The target is Methylated-DNA-[protein]-cysteine S-methyltransferase DNA binding domain-containing protein, from the Microgenomates group.

Target sequence: MTNQKLKLFDRVYETVKKIPEGKVMTYGQIAEILGTHDARKVGWAMHGNKDPRIPCHRVVNRKGAVAVNYAFGGGWKEQKMRLLSEGVKFKDEMHVDLKKYLWQIR

Starting antibody Fv, with VH and VL each numbered sequentially: VH: QITLKESGPTLVKPTQTLTLTCTFSGFSLDTDDLGMSWIRQPPGKALEWLASIDSDGYGYNNPSLKSRLTVTKDTSKNQVVLTMTNMDPVDTATYYCARFYDDGTRGYGFDIWGQGTLVTVSS VL: DIQMTQSPSSLSTSVGDRVTITCRASQDIFSYLAWYQQKPGKAPKLLIYAASILESGVASRFSGSGSGTDFTFTISSLQPEDVATYFCQQGGDSYLTFGQGTKLEIK

Predicted starting complex, target first:
């Protein structure tokens, strides 16, 4: 039972690894790729990630917002700092400019 | 100003279908990453989550109530509707609608609640 | 589904005392836990989300901590207006569940 949740998380992480530096994806895009309608499952996987090599900072919500509860370091400011360091620009304090930085697999 | 208000019958008979409407203002369930849930509380007892509808219109039902529940939204009227079939006296409770962020950023807490409506199921 | 075990079920203490309430989840919910205050005849009020983040407009005497399965809610110095029932709620699963609640009273 819990093993099915862990298998889903691994599939999320494999998808997130494909996001290039300087680009982002949304929780909903990842959920759709994985065949789930529930973007919350992607959010749980992001929060459960223990491996800093998985670029979870490149996942934002449908409006481009960074996560208030971002799990690594200093919350949403840490996520923003990591995105800024990759050249991702923000259209306001918390929102990435999705028109420029949204990435599509395939 | 953000508001939520539950409306519907306050007395139903056993076996009848309950329909409750949550009317909201001050935000959009279409353009924001927001969902709405129905939560009930029997007198003097704990809260029970019933159902949610997310920003994409996908519904989630409490599995203990199975097919008794339907949740829909009408964003042109700023309404979310709960239908609950085959009511029984044990379903007597205060029914709340409550808002949540459906993108995982806030831990899925309910930041805005309606005032609640008491529904009594009695013959 | 995820069971939330809240303790104690009731607590009677004095103004100015430190209050501690705990919730335990039957499965790992990471930090997806909220705390609510409910006064008689009123809807619950969100105090803390994501285990430890204080909701806007909530007094700083309220705090939360924990992750995984064990969570703590604290009132650093109890005030008369804090008499209420307190609930935890998990958001780490598709199906949401609440703790049974803690009635807090003043001696």
């Amino acid at each position: 039972m819990t093993n099915q949740k862990l298998k889903l998380f691994d599939r999320v992480y494999e998808t997130v690894k494909k996001i290039p530096e300087g680009k982002v994806m949304t929780y909903g895009q990842i959920a759709e790729i994985l065949g789930t309608h529930d973007a919350r499952k992607v959010g749980w996987a992001m929060h459960g990630n223990k491996d800093p090599r998985i670029p979870c900072h490149r996942v934002v919500n449908r409006k481009g917002a960074v996560a208030v509860n971002y799990a690594f370091g200093g919350g949403w400011k840490e996520q923003k700092m990591r995105l800024l360091s990759e050249g991702v620009k923000f259209k306001d304090e918390m929102h990435v400019d999705l028109k420029k930085y949204l990435w599509q697999i395939r | 100003q953000i508001t939520l208000k539950e409306s519907g019958p306050t007395l139903v008979k056993p076996t009848q279908t309950l329909t409750l409407t949550c009317t909201f203002s001050g935000f959009s369930l279409d353009t924001d990453d927001l969902g709405m849930s129905w939560i009930r509380q029997p007198p003097g007892k704990a809260l029970e989550w019933l159902a949610s509808i997310d920003s994409d219109g996908y519904g989630y039902n409490n599995p203990s109530l199975k097919s008794r529940l339907t949740v829909t939204k009408d964003t042109s009227k700023n309404q979310v509707v709960l239908t609950m079939t085959n009511m029984d006296p044990v379903d007597t409770a205060t029914y709340y609608c409550a808002r949540f962020y459906d993108d995982g950023t806030r831990g899925y807490g309910f930041d805005i609640w309606g005032q609640g409506t008491l529904v009594t199921v009695s013959s | 589904d995820i069971q939330m075990t809240q303790s104690p079920s009731s607590l009677s203490t004095s103004v100015g005392d430190r209050v501690t309430i705990t919730c335990r989840a039957s499965q790992d919910i990471f930090s997806y836990l909220a705390w609510y205050q409910q006064k008689p005849g009123k809807a619950p009020k969100l105090l803390i989300y994501a285990a430890s983040i204080l909701e806007s407009g909530v007094a700083s005497r309220f705090s939360g901590s924990g992750s995984g399965t064990d969570f703590t809610f604290t009132i650093s110095s109890l005030q008369p207006e804090d008499v209420a029932t307190y609930f935890c709620q998990q958001g780490g699963d598709s199906y949401l569940t609440f703790g049974q609640g803690t009635k807090l009273e003043i001696k």

Every structure and binding outcome here is a computed prediction, and nothing comes from measurement.

## Candidate 1: VH D32G and VL G92R

Combining VH D32G with VL G92R is predicted to be very harmful. In the starting design, VH D32 in CDR-H1 forms a salt bridge with target K63 and a backbone hydrogen bond to R62, while the backbone of VL G92 in CDR-L3 bonds to target K5. The variant cannot be placed reliably on the target, and this pairing does not separate the two effects. The start remains the current lead.

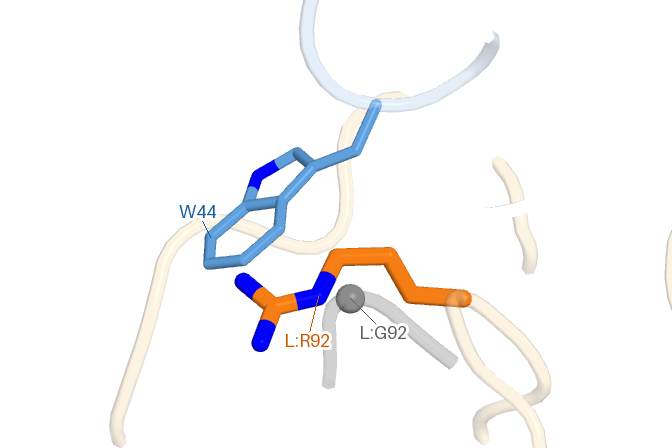
VL G92R beside target W44, with the old side chain in gray, the new one in orange and target residues in blue. Throughout, dashed lines are the polar contacts of just the one model drawn; a bond that most other predictions lack is treated as absent in the text.

## Candidate 2: VL Y32N

With VL Y32N, the modelled interaction gets much weaker. This CDR-L1 tyrosine lies against target W44 and H47 and hydrogen-bonds to the G43 backbone. The asparagine variant has no dependable bound arrangement, plausibly because a short polar side chain cannot replace a ring among aromatic neighbours.

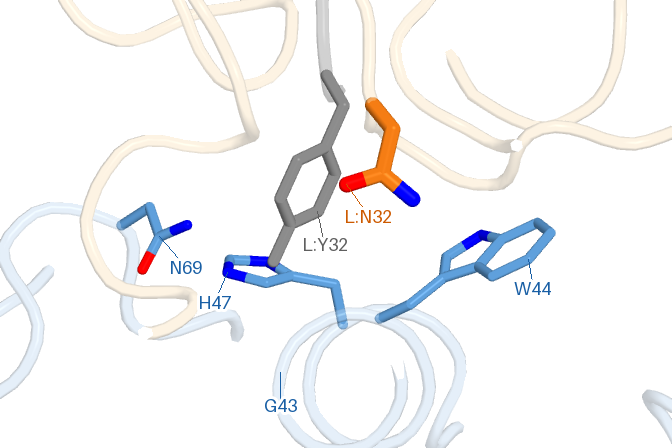
VL Y32N with target G43, W44, H47 and N69.

## Candidate 3: VL G91A

VL G91A brings a large predicted gain and becomes the current lead. This CDR-L3 residue keeps its backbone hydrogen bond to target W44. The new contacts appear in CDR-H3, where VH T105 meets target N61 and forms a backbone-to-backbone hydrogen bond with V68. Alanine is less flexible than glycine, so it may steady its own loop and help seat the neighbouring one.

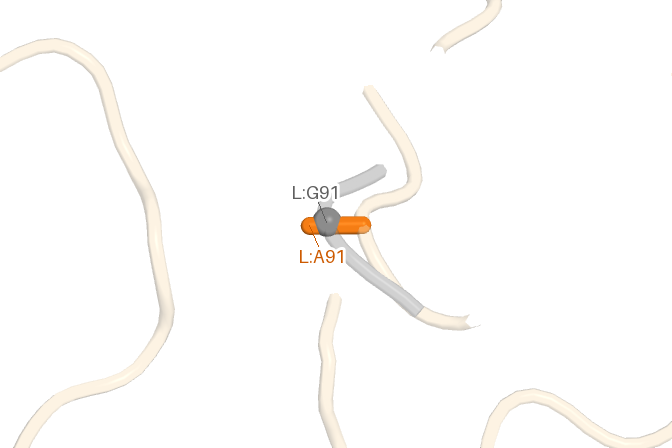
VL G91A, with no target residue near enough to be drawn.

## Candidate 4: VH D56W

The VH D56W variant is inferior by the score. This CDR-H2 position trades a salt bridge with target R62 for contact with G28, and VH T105 picks up target Y27. The added packing apparently does not make up for putting a bulky ring where a small acid meets an arginine.

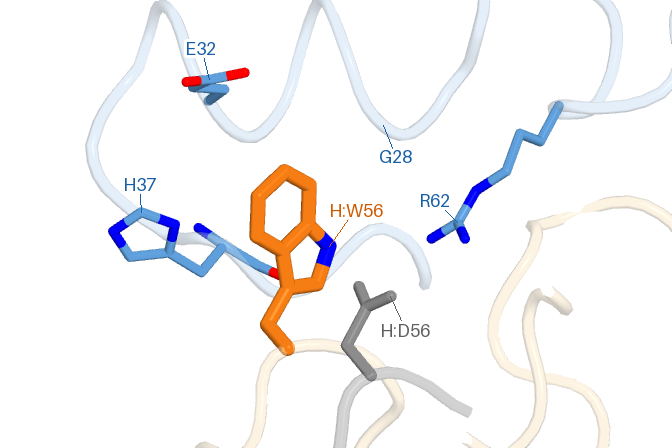
VH D56W with target G28, E32, H37 and R62.

## Candidate 5: VH R106F

VH R106F is a predicted loss. In the current lead, this CDR-H3 arginine rests on target V68 and bonds through its backbone to N69, whereas phenylalanine finds no consistent partner. VH Y108 gains contact with target V68, but VH T105 loses its packing on N61 and its backbone bonds to V68 and N69. That suggests the change unsettles the surrounding loop.

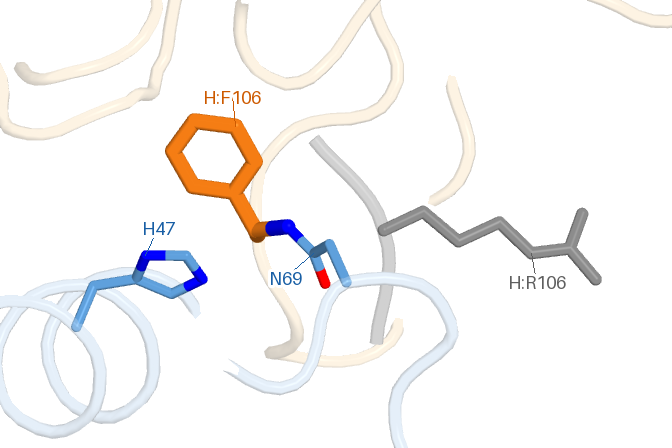
VH R106F with target H47 and N69, the old binder superimposed on the new pose.

## Candidate 6: VL Y32F and VL S94D

Together, VL Y32F and VL S94D are predicted to be helpful, and both join the current lead. VL F32 keeps the ring against target G43, W44 and H47 while giving up the hydrogen bond to G43. VL D94 retains a backbone bond to target R40 and adds a salt bridge with K41, although it also sits near the like charge of D38.

Elsewhere, VH D32 gains a backbone bond to target R62, VH D33 bonds to target N61, and VH Y58 touches target D38. Neither change can be credited alone.

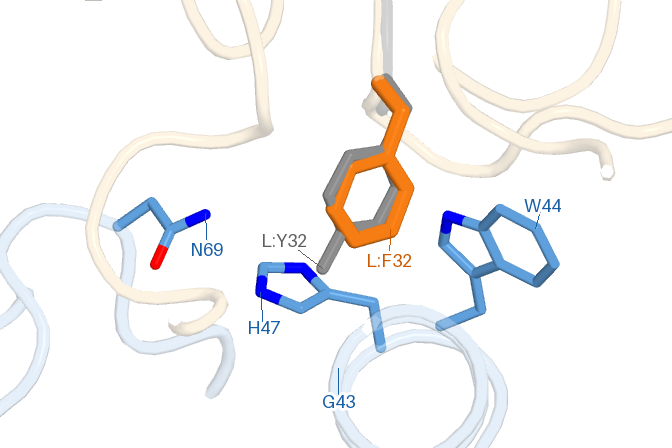
VL Y32F with target G43, W44, H47 and N69.

## Candidate 7: VL D93W

The VL D93W variant is predicted to bind far more weakly. The CDR-L3 aspartate pairs with target K5, while tryptophan spreads across K5, L8, F9 and K41. VH contacts shift too: D33 loses target N61, Y58 loses target D38, and Y60 moves from target R40 to D38. Charge pairing seems to suit this spot better than a broad ring.

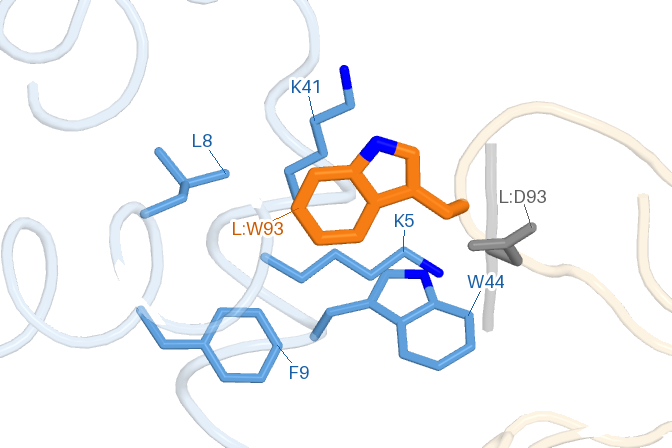
VL D93W with target K5, L8, F9, K41 and W44.

## Candidate 8: VL F32Q

VL F32Q produces a large predicted loss. It removes the ring that covers target G43, W44 and H47, and no trustworthy complex emerges. Glutamine fares as poorly as asparagine does at this position despite its greater reach, which points to a need for aromatic surface.

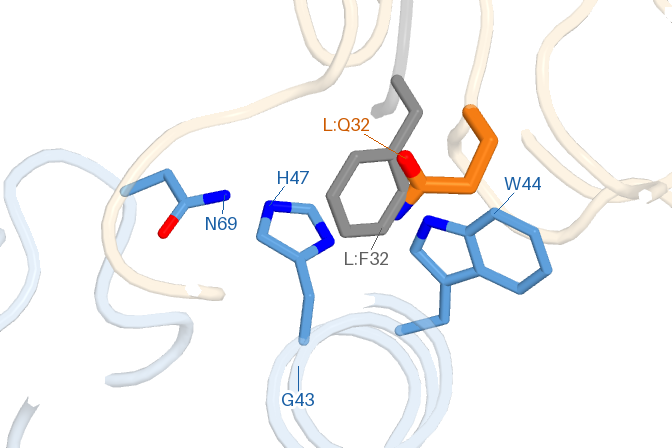
VL F32Q with target G43, W44, H47 and N69.

## Candidate 9: VH G104V

With VH G104V, the modelled interaction gets stronger, and the change is carried into the current lead. The CDR-H3 glycine offers a backbone hydrogen bond to target N69, while valine instead nestles against Y27, A39 and G43. VL F30 also gains contact with target W44.

In CDR-H1, VH D30 and D32 lose their backbone bonds to target R62, and VH D32 loses its salt bridge with target K63. Covering a small nonpolar patch appears to outweigh those polar contacts.

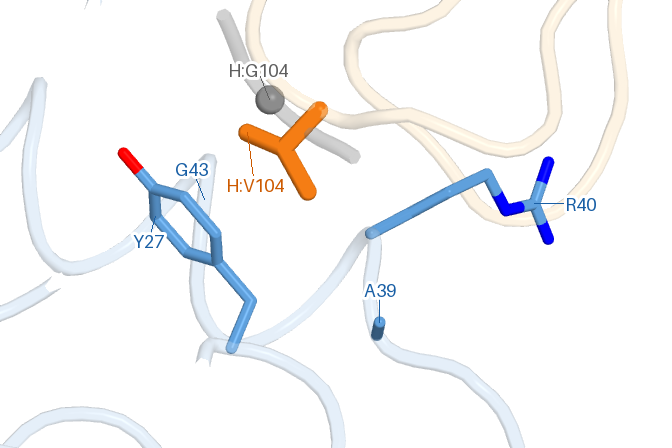
VH G104V with target Y27, A39, R40 and G43.

## Candidate 10: VL G92I

VL G92I is predicted to be very harmful. Isoleucine leans on target W44, but the backbone bond to K5 disappears. Packing is also lost between VL F30 and target W44, VL F32 and target G43, and VH V104 and target A39.

VH T105 gains backbone bonds to target V68 and N69, and VL D94 a salt bridge with target R40, without rescuing the result. The added bulk probably displaces useful neighbours.

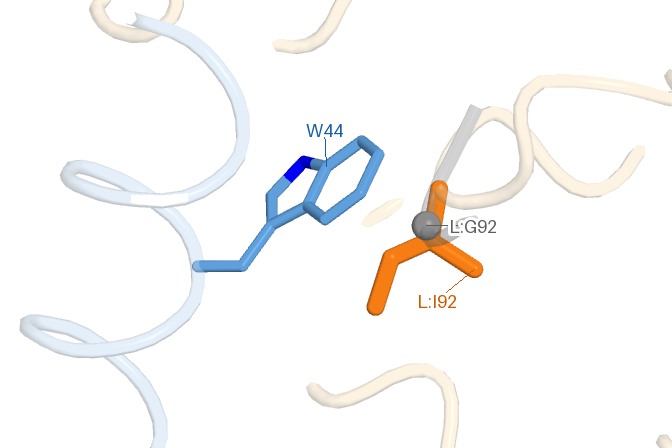
VL G92I beside target W44.

## Candidate 11: VL G92R

On its own, VL G92R is far inferior by the score. Arginine also exchanges the backbone bond to target K5 for contact with W44, and it brings a positive charge close to K5. VH Y60 loses its packing on target R40, VH D103 its packing on target N61, and VL D94 its backbone bond to R40. Repulsion may contribute, but the isoleucine result suggests that bulk is enough.

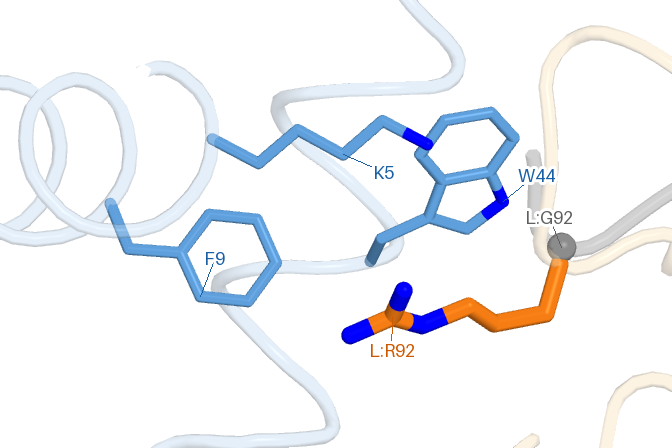
VL G92R with target K5, F9 and W44.

## Candidate 12: VH D56S

VH D56S is predicted to be harmless, with no clear benefit, so the current lead stays. Serine gives up the salt bridge with target R62 and makes no lasting contact of its own. VH D33 and D102 also pair with that arginine in the current lead, which may make this bridge dispensable. The earlier tryptophan penalty therefore looks more like a matter of size than of lost charge.

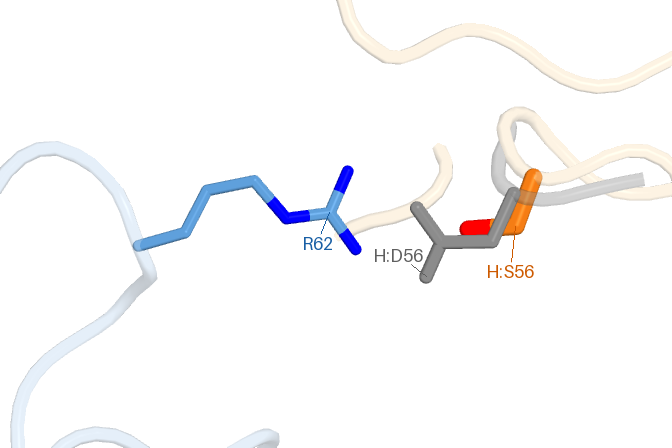
VH D56S beside target R62.

## Candidate 13: VH Y60F

VH Y60F leaves the modelled interaction about the same and is not adopted. Either ring at this CDR-H2 position lies against target R40, so the hydroxyl seems to add little in the current lead.

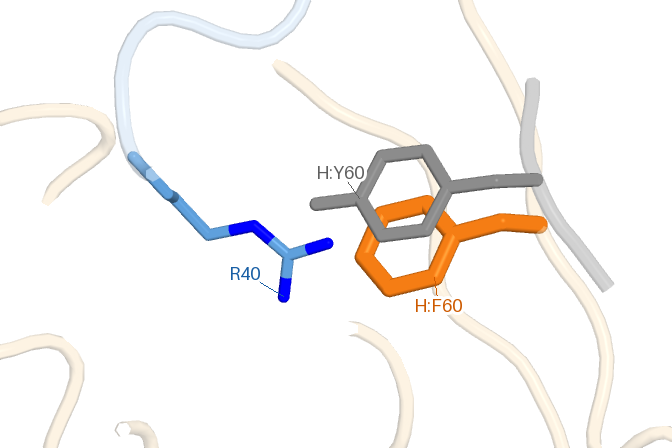
VH Y60F beside target R40.

## Candidate 14: VL L96Y

VL L96Y is roughly level by the score, and the current lead keeps leucine. This CDR-L3 side chain only grazes target R40, whereas tyrosine forms a hydrogen bond to it. The contacts do not explain why the extra bond brings no advantage.

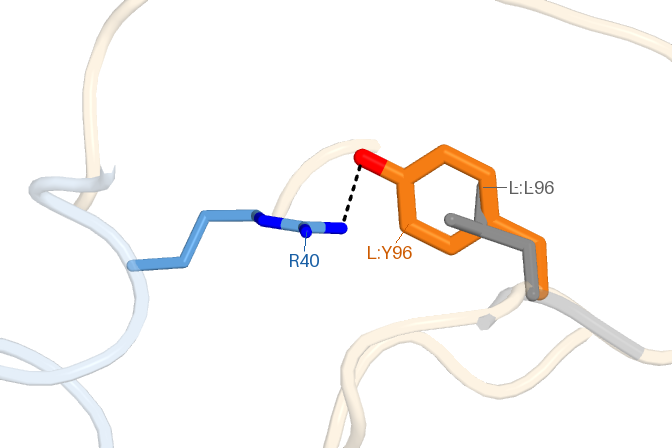
VL L96Y beside target R40.

## Candidate 15: VL G92L

With VL G92L, the antibody is predicted to bind much more weakly. Leucine touches target W44 and makes a backbone bond to it in place of the one to K5. VH T105 gains a backbone bond to target V68 and VL D94 a salt bridge with target R40, but VH D33, Y60 and D103 lose their packing on target R62, R40 and N61, respectively. As with isoleucine and arginine, a large side chain here seems to shift the wider interface.

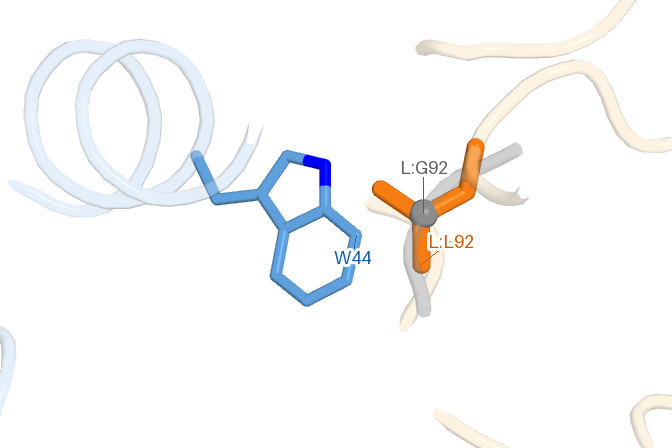
VL G92L beside target W44.

## Candidate 16: VH Y58V and VH V104L

Pairing VH Y58V with VH V104L gives a predicted loss. Valine at VH 58 in CDR-H2 does not maintain the tyrosine's contact with target H37. Leucine at VH 104 keeps target Y27 and A39 but touches R40 instead of G43.

Nearby, VH D103 swaps its packing and hydrogen bond with target N61 for a backbone bond, and VH T105 moves from target Y27 to N61. VH T31 gains a backbone bond to target K63. Either change, or both, could be responsible for the outcome.

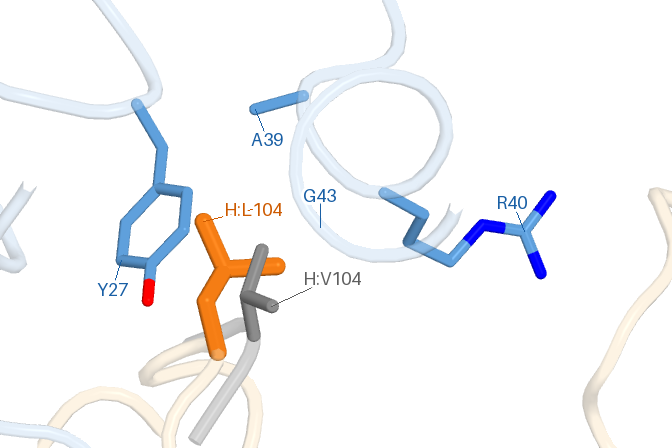
VH V104L with target Y27, A39, R40 and G43.

## The resulting design

The best design overall is candidate 9, which carries VL G91A, VL Y32F, VL S94D and VH G104V. It is far superior to the start by the score, and its interface is predicted with confidence.

Final sequence: VH: QITLKESGPTLVKPTQTLTLTCTFSGFSLDTDDLGMSWIRQPPGKALEWLASIDSDGYGYNNPSLKSRLTVTKDTSKNQVVLTMTNMDPVDTATYYCARFYDDVTRGYGFDIWGQGTLVTVSS VL: DIQMTQSPSSLSTSVGDRVTITCRASQDIFSFLAWYQQKPGKAPKLLIYAASILESGVASRFSGSGSGTDFTFTISSLQPEDVATYFCQQAGDDYLTFGQGTKLEIK

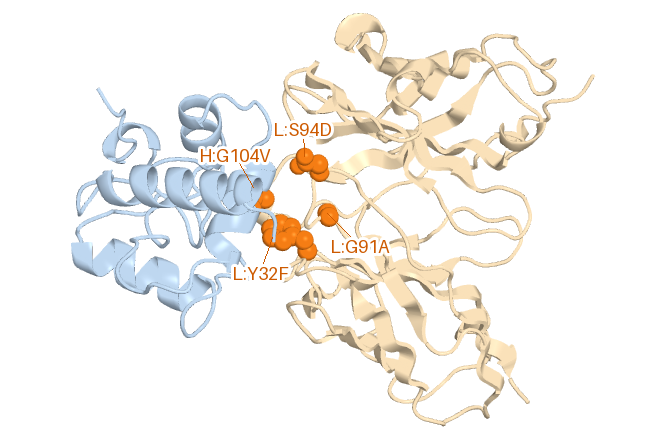
The whole final complex, with the target in pale blue, the binder in pale orange and side chains that differ from the start as orange spheres.

## What the predictions favor

Around target G43, W44 and H47, the predictions favor aromatic cover from VL F30 and F32. Phenylalanine or tyrosine suits VL 32, while asparagine and glutamine are best avoided. In CDR-L3 they favor alanine at VL 91 and glycine at VL 92, where every larger side chain tried fares badly. Acids at VL 93 and 94 complement target K5 and K41, although the evidence for VL D94 comes only from a paired change.

In CDR-H3, the preference is for a compact hydrophobic residue, valine, at VH 104 against target Y27, A39 and G43, and for arginine over phenylalanine at VH 106. VH D33 and D102 supply acids for target R62, VH D103 engages target N61, and the rings of VH Y58, Y60 and Y108 cover target H37 and R40.

Serine at VH 56, phenylalanine at VH 60 and tyrosine at VL 96 are tolerated without predicted gain. Avoid added bulk at VL 92, VL 93 and VH 56, where large side chains find new contacts yet weaken the modelled interaction.